# Reshaping a minibinder against a DUF4371 protein

The target is a DUF4371 domain-containing protein from Polyphaga.

Target sequence: MSSDIESFLCNYLQTTHFSIQLDESTLPDNAALLLAYVRFIMNQEINEELLFARTLITDTKGESIFHVLKDYFIEKAIPLSNIISVATDGVPAMVGRYRGFISYLKQNVSGVLAIHCVIHR

Starting binder: MSVAEVVRRYQEGEDVRDVFRAFVRSLRREGYSESEINLEMYKALNAFTLVVSDREVKRMMKIAKEVLAQ

Predicted structure:
């Protein structure tokens, strides 16, 4: 996403509530890439945008995934509390009870809804 | 009544209009203003974007507007 488009999206997300979908991809050099998509309703339309794509430098554990997300949100001044719901796959790094990404997110975002079944349009 | 409960009741097979009516009535009983109720309904609709198709979310948006107007 270009810097100008990212800036407009991030400014909008600072003042609205949205849902987020996380996905992991593998780069050609076997590095793990965290993809974050946001979904929001604006002008009676459902919108989906790629928010960021960032490498998982440290490891692919749930805490590391959470900190990549948190660091991005801090960098762009987007409150974590604006996240209504999150969708991930069901792997232990995401859904593990004590050390999964969802566990860390719920400690930081009161009332966030975790979704395990994602319907793609 | 929470957004999570709205989603859960829908997924358990309850009619979405009935769930939204119960949601709004619960919020009014808890003392929410109309603007706060509108925000909570927006949050519920937004959560549904991860649960159902875009077509279904748009149908739910119309139902929510009707429920909020009563």
């Amino acid at each position: 996403m270009s810097s100008d488009i990212e800036s407009f999206l991030c400014n909008y997300l600072q003042t609205t509530h949205f849902s987020i979908q996380l996905d992991e991809s593998t780069l050609p050099d076997n590095a793990a890439l965290l993809l974050a998509y946001v979904r929001f309703i604006m002008n009676q339309e459902i919108n989906e945008e790629l928010l960021f794509a960032r490498t998982l430098i440290t490891d692919t554990k749930g805490e590391s995934i959470f900190h990549v997300l948190k660091d991005y949100f801090i960098e762009k001044a987007i409150p974590l509390s604006n996240i209504i719901s999150v969708a991930t796959d069901g792997v232990p790094a995401m859904v593990g009870r004590y050390r999964g990404f969802i566990s860390y997110l719920k400690q930081n975002v009161s009332g966030v809804l975790a979704i395990h079944c994602v319907i793609h349009r | 009544m929470s957004v999570a409960e709205v989603v859960r009741r829908y997924q358990e097979g309850e009619d979405v209009r009935d769930v939204f009516r119960a949601f709004v009535r619960s919020l009014r009983r808890e003392g929410y203003s109309e603007s706060e109720i509108n925000l909570e309904m927006y949050k519920a609709l937004n959560a549904f974007t991860l649960v159902v198709s875009d077509r279904e979310v748009k149908r739910m948006m119309k139902i929510a507007k009707e429920v909020l107007a009563q």

Every structure and binding effect described here is computationally predicted rather than measured.

## 1. Y42→F/V57→L

Problem: In the binder's third helix, Y42 touches target H17 and I41 and hydrogen-bonds to their backbones. In its fourth, V57 touches target I46. Would Y42→F/V57→L be worth keeping?

Solution: Yes, predicted binding improves, and this mutant becomes the template for further swaps. F42 keeps only target I41, while L57 still meets target I46. Binder N46 shifts its side-chain hydrogen bonding from target S19 to the I41 backbone. The tyrosine hydroxyl seems dispensable, though neither swap can take sole credit.

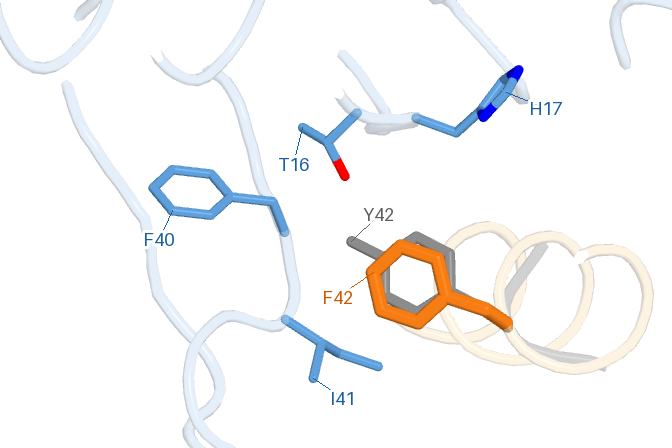
Y42→F beside target H17 and I41, with the old side chain gray, the new one orange and target residues blue. Here and below, any dashes link polar atoms that lie close in one sampled model; a bond that most other predictions lack is treated as absent in the text.

## 2. L45→I

Problem: Binder L45, in helix 3, only grazes target I41. After L45→I, does the binder attach better?

Solution: No, it is predicted to attach less well. The isoleucine settles against target I41, but binder N46 loses its hold there, so the new contact may come at its neighbor's expense.

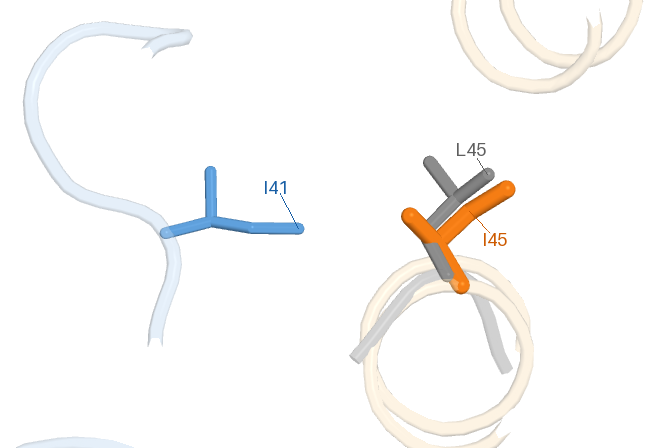
L45→I next to target I41.

## 3. N46→H/L50→S

Problem: Binder N46 hydrogen-bonds to target S19 and I41. One turn along, L50 rests on target S19, S85, V86, A87 and I115. What should N46→H/L50→S do to binding?

Solution: It is expected to weaken it greatly. H46 bonds to the backbones of target H17 and I41, but S50 keeps only a hydrogen bond to target S85. Losing leucine's broad nonpolar coverage is a plausible cause, although histidine may contribute.

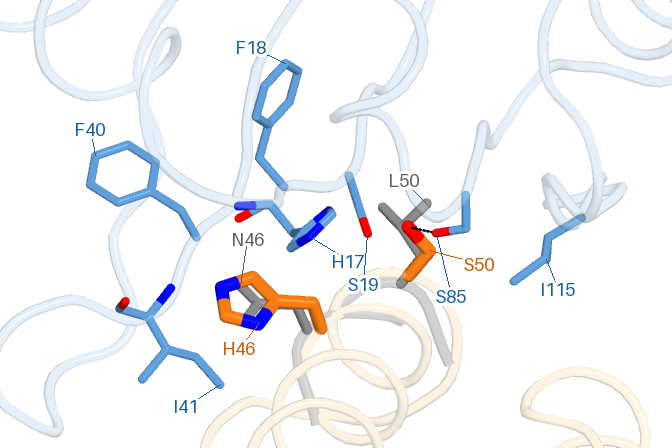
N46→H/L50→S among target H17, S19, I41, S85 and I115.

## 4. K43→F/K58→L

Problem: Binder K43 lies against target H17 and I84, and binder K58 against target I46. Is binding stronger or weaker with K43→F/K58→L?

Solution: Much weaker, in the prediction. F43 keeps target H17 but loses I84, while L58 stays on target I46. Removing both positive charges may matter more than these modest contact changes suggest.

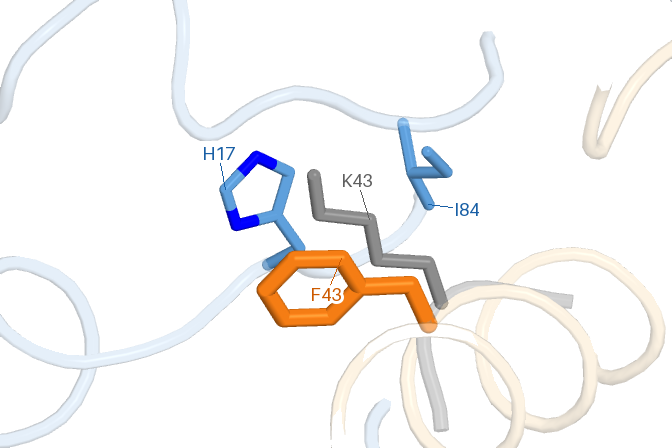
K43→F beside target H17 and I84.

## 5. F42→L/L50→F

Problem: Binder F42 touches target I41, and binder L50 spans the target's strands from S19 to I115. Is F42→L/L50→F worth adopting?

Solution: No, computed binding declines. L42 retains target I41. F50 reaches target I20, Q21 and R39 but leaves S85, V86 and I115. The ring may fit less comfortably, or the loss may come from position 42.

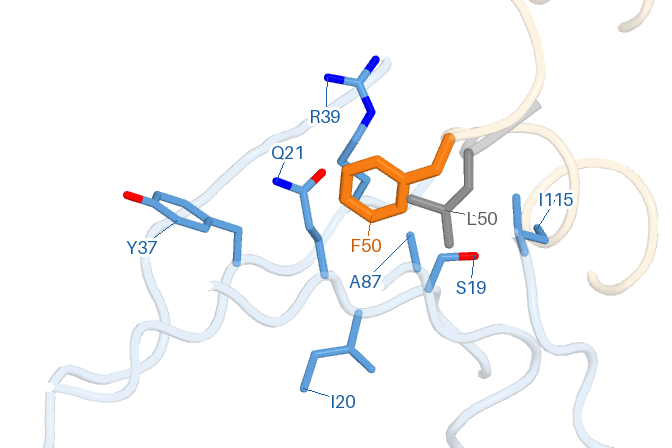
L50→F among target S19, I20, Q21, R39, A87 and I115.

## 6. L39→I/D54→L

Problem: Binder L39 brushes target H17. In helix 4, D54 forms a salt bridge with target R39 and touches target I46. Does L39→I/D54→L help the binder attach?

Solution: No, modelled attachment is far poorer. I39 has no stable partner, and L54 keeps target I46 but cannot form the salt bridge. Losing the negative charge is a likely contributor.

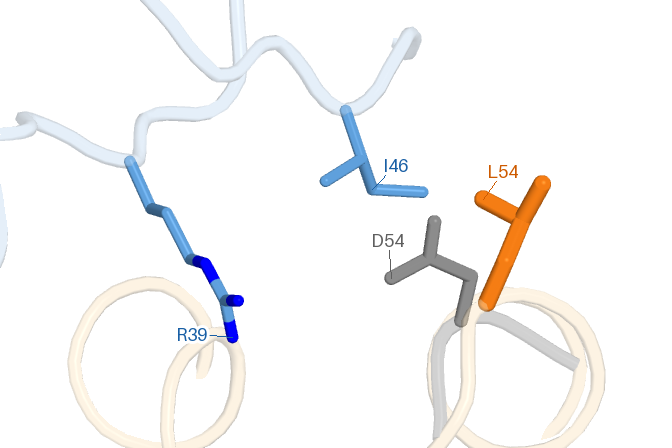
D54→L near target R39 and I46.

## 7. A47→T/K58→R

Problem: Binder A47 sits against target I84, and binder K58 against target I46. What would you expect from A47→T/K58→R?

Solution: A large drop in predicted binding. T47 hydrogen-bonds to target S85, and R58 keeps target I46. However, binder V7 loses target L113 and binder N46 loses target I41, suggesting that the pair disturbs how the helices sit.

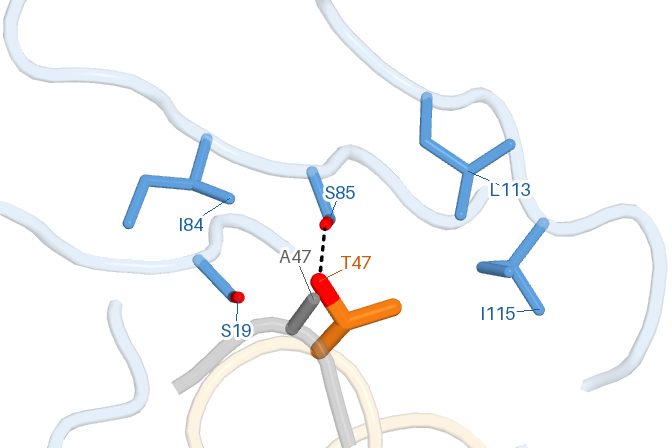
A47→T beside target I84, S85 and L113.

## 8. V51→L/V52→W

Problem: Binder V51 ends helix 3 against target I115, while V52, in the following loop, has no lasting target contact. Stronger or weaker with V51→L/V52→W?

Solution: Far weaker, as modelled. L51 still meets target I115, and W52 just skims target I119. The contacts do not explain so large a loss.

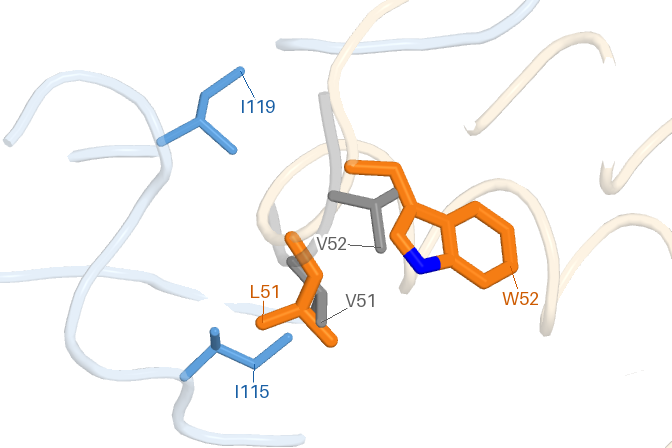
V51→L/V52→W near target I115 and I119.

## 9. N46→V

Problem: Binder N46 touches target I41 and hydrogen-bonds to its backbone, while its own backbone bonds to target S19. Would N46→V be worth keeping?

Solution: Yes, predicted binding improves, and this becomes the template. V46 gives up target I41, keeps the S19 bond, and nestles among target H17, F18, S19 and I84. Binder T49 gains target I41, and binder L50 gains target R39. Compact nonpolar packing apparently serves this spot better than the amide's hydrogen bond.

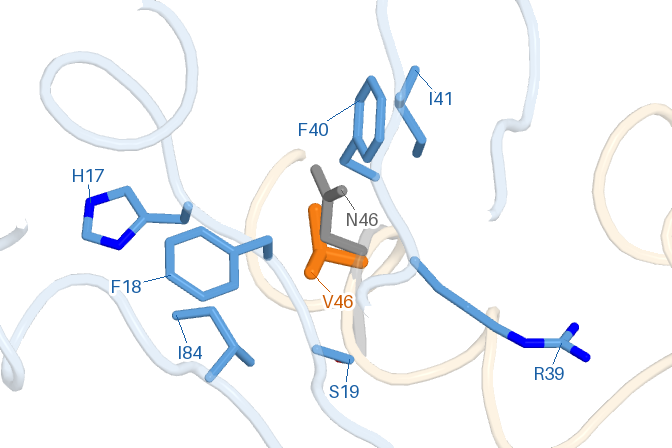
N46→V among target H17, F18, S19, I41 and I84.

## 10. L50→V/L57→F

Problem: Binder L50 now covers target S19, R39, S85, V86, A87 and I115, and binder L57 touches target I46. Does L50→V/L57→F attach better?

Solution: No, it is computed to attach less well. V50 falls short of target S85 and V86. F57 adds target I41 and E45, but binder K58 loses the salt bridge it makes with target E45 in this template. Either loss could be responsible.

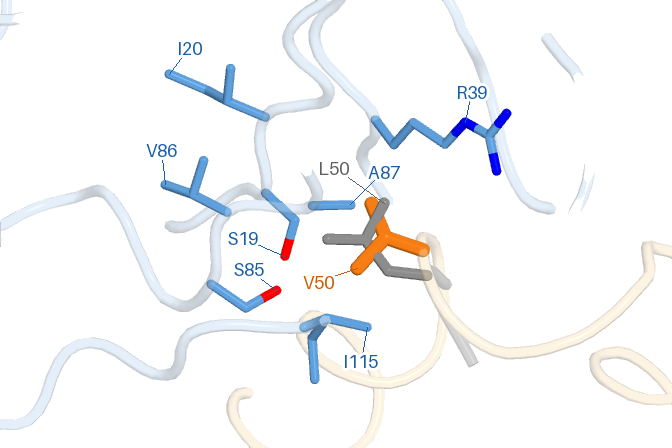
L50→V facing target S19, R39, S85, V86, A87 and I115.

## 11. F42→E/L50→I

Problem: Binder F42 leans on target I41, and binder L50 on the target's strands. What might F42→E/L50→I do to binding?

Solution: The prediction is that it weakens. I50 preserves all of leucine's partners, whereas E42 has no steady hold on the target. Suspicion falls on the glutamate, a poor match for nonpolar I41, though its effect is not isolated.

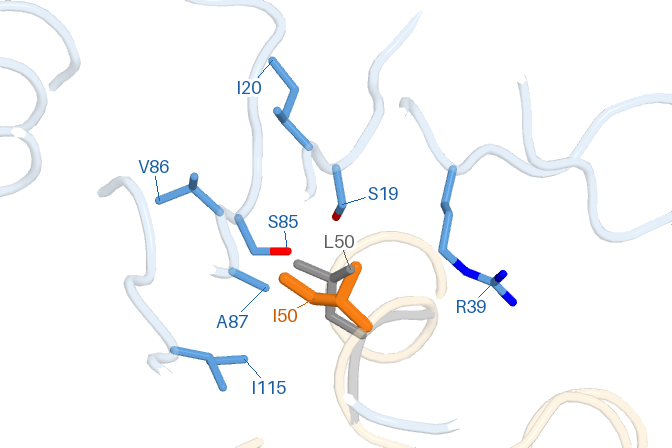
L50→I against target S19, R39, S85, V86, A87 and I115.

## 12. V51→I

Problem: Binder V51 contacts target I115. Which word fits binding after V51→I, stronger or weaker?

Solution: Neither, as predicted binding is about equal, and the template keeps valine. I51 touches the same target residue, so its extra carbon seems to add little.

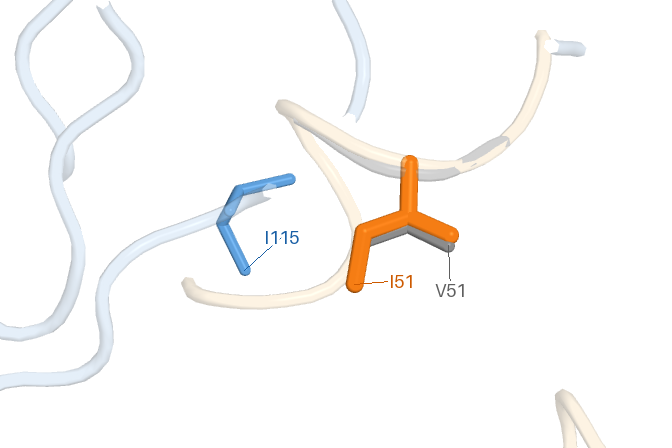
V51→I beside target I115.

## 13. T49→S/L50→Q

Problem: Binder T49 touches target R39 and I41, with a backbone hydrogen bond to R39. Binder L50 covers the adjoining strands. Is T49→S/L50→Q worth adopting?

Solution: No, modelled binding declines. Both new side chains hydrogen-bond to target S19, and Q50 also to the backbone of target I20. Yet they give up target I41, R39 in Q50's case, S85 and V86, and binder V46 loses its S19 bond. The new polar contacts probably fail to repay the lost packing and the cost of shedding water.

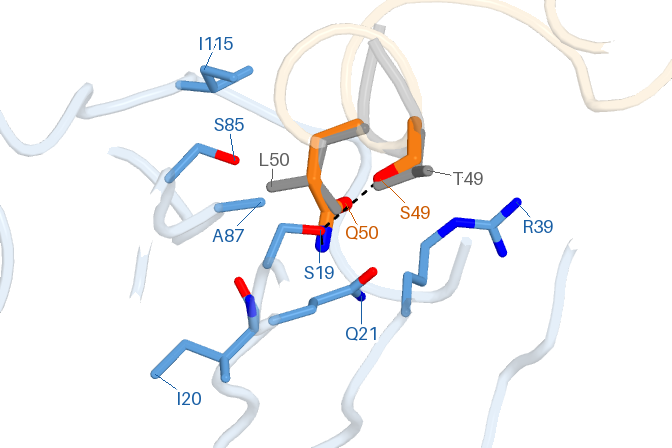
T49→S/L50→Q near target S19, I20, R39, A87 and I115.

## 14. A47→E/D54→N

Problem: In this template, binder A47 lightly brushes target S19, I84, S85 and L113, and binder D54 touches only target I46. Does A47→E/D54→N improve attachment?

Solution: No, predicted attachment falls sharply. E47 hydrogen-bonds to target S85 and N54 to the target I46 backbone, but binder T49 and L50 stop packing against target R39. Glutamate may crowd its site, and aspartate's charge may help even without a direct salt bridge.

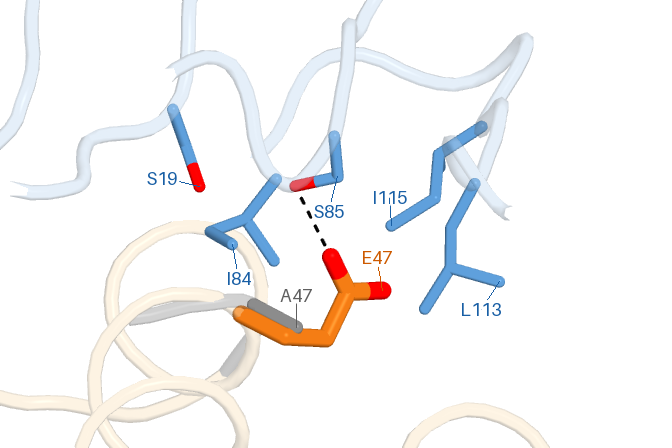
A47→E among target S19, I84, S85 and L113.

## 15. F42→L

Problem: The ring of binder F42 lies on target I41. What should F42→L do on its own?

Solution: It is expected to weaken binding. L42 still reaches target I41, but binder T49 loses that residue and binder L50 loses target R39. The ring may help seat the rest of the helix, so this swap could also account for some of mutant 5's decline.

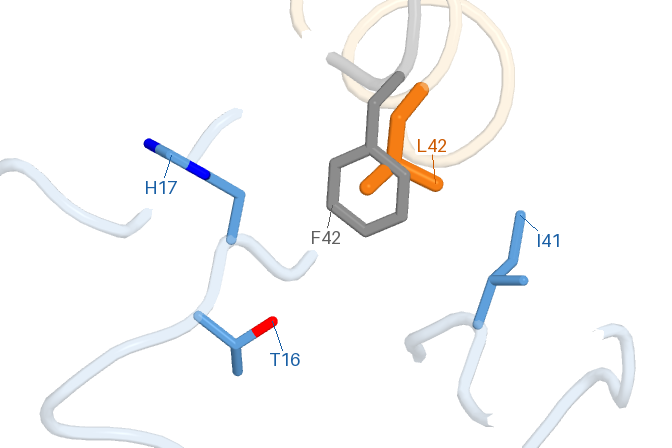
F42→L beside target T16, H17 and I41.

## 16. M61→S

Problem: Binder M61, in helix 4, touches Q44 in a target loop. Stronger or weaker with M61→S?

Solution: Weaker, by prediction. S61 makes no consistent contact, and the salt bridge from binder K58 to target E45 disappears. Serine is probably too short to span the gap.

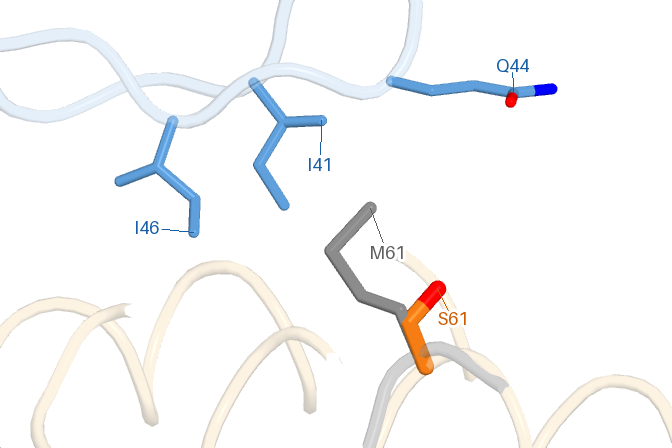
M61→S near target I41, Q44 and I46.

## 17. L50→M

Problem: Binder L50 lies across target S19, R39, S85, V86, A87 and I115. Would L50→M be worth keeping?

Solution: Not especially, since computed binding barely changes, and leucine stays. M50 trades target S85 and V86 for I20 and Q21. A flexible nonpolar chain seems able to find comparable packing.

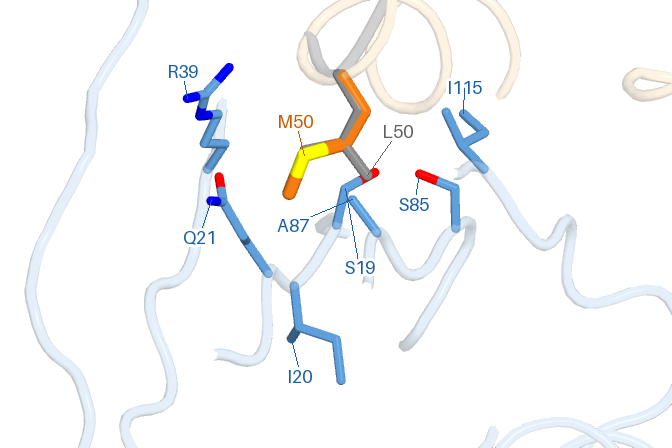
L50→M among target S19, I20, Q21, R39, A87 and I115.

## 18. V46→E/M61→L

Problem: Binder V46 sits among target H17, F18, S19 and I84, and binder M61 meets target Q44. Does V46→E/M61→L attach better?

Solution: No, it is predicted to attach much less well. E46 bonds to the target I41 backbone but abandons F18 and I84. L61 moves from target Q44 to I41, which binder F42 no longer touches. Placing a charge where valine packed is probably costly, though both swaps may contribute.

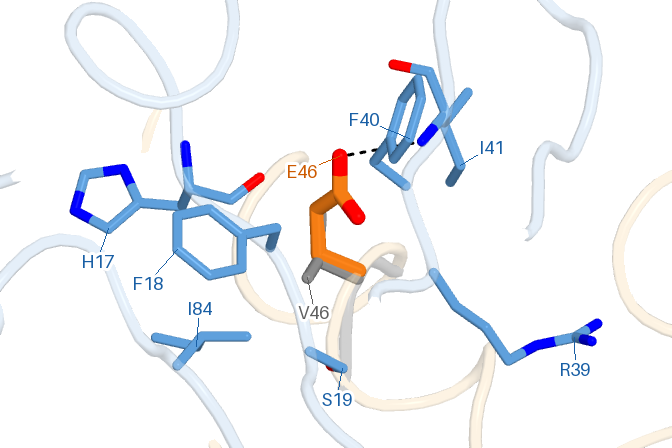
V46→E among target H17, F18, S19, F40, I41 and I84.

## 19. A47→V

Problem: Binder A47 makes only glancing contact with target S19, I84, S85 and L113. What, if anything, should A47→V do to binding?

Solution: Probably nothing, according to the prediction, so alanine stays. V47 presses on target I84, S85 and L113, while binder A4 replaces V7 against target L113. The added packing may be offset by that shift.

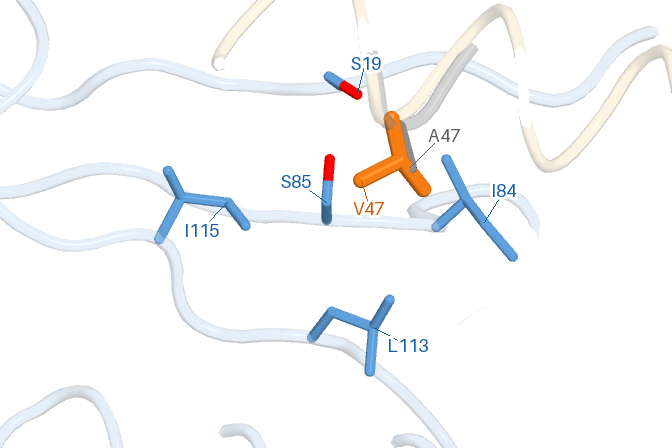
A47→V beside target I84, S85 and L113.

## What this target wants

The best design is mutant 9, which carries Y42→F/N46→V/V57→L and is predicted to bind far better than the start.

Final binder: MSVAEVVRRYQEGEDVRDVFRAFVRSLRREGYSESEINLEMFKALVAFTLVVSDRELKRMMKIAKEVLAQ

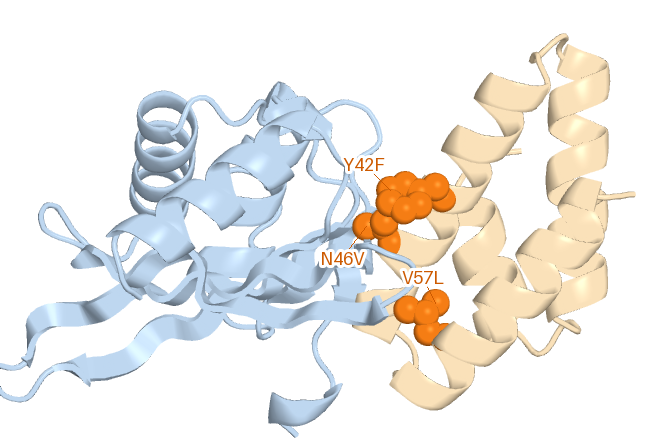
The final complex, with the target pale blue, the binder pale orange and side chains that differ from the start as orange spheres.

The predictions favor a largely nonpolar face on binder helix 3, laid across the target's strands and neighboring loops. Valine at 46, against target H17, F18, S19 and I84, is the only gain traced to a single swap. Position 42 prefers phenylalanine to leucine beside target I41, and position 50 suits leucine or methionine. Alanine or valine serves at 47, and valine or isoleucine at 51. Backbone hydrogen bonds join binder V46 to target S19 and binder T49 to target R39.

Around this core, the predictions favor keeping binder K43 by target H17 and I84, binder D54 and L57 on target I46, and binder K58 paired with target E45. Position 61 seems to need methionine's reach to target Q44. The case for the charged residues is less direct, since they change only in paired swaps.

They disfavor isoleucine at 45 and every mutant that newly puts a polar or charged side chain at 42, 46, 47 or 50, although each of those carries a second swap. Several gain hydrogen bonds and still lose predicted affinity, which suggests protecting close nonpolar packing before adding polar contacts.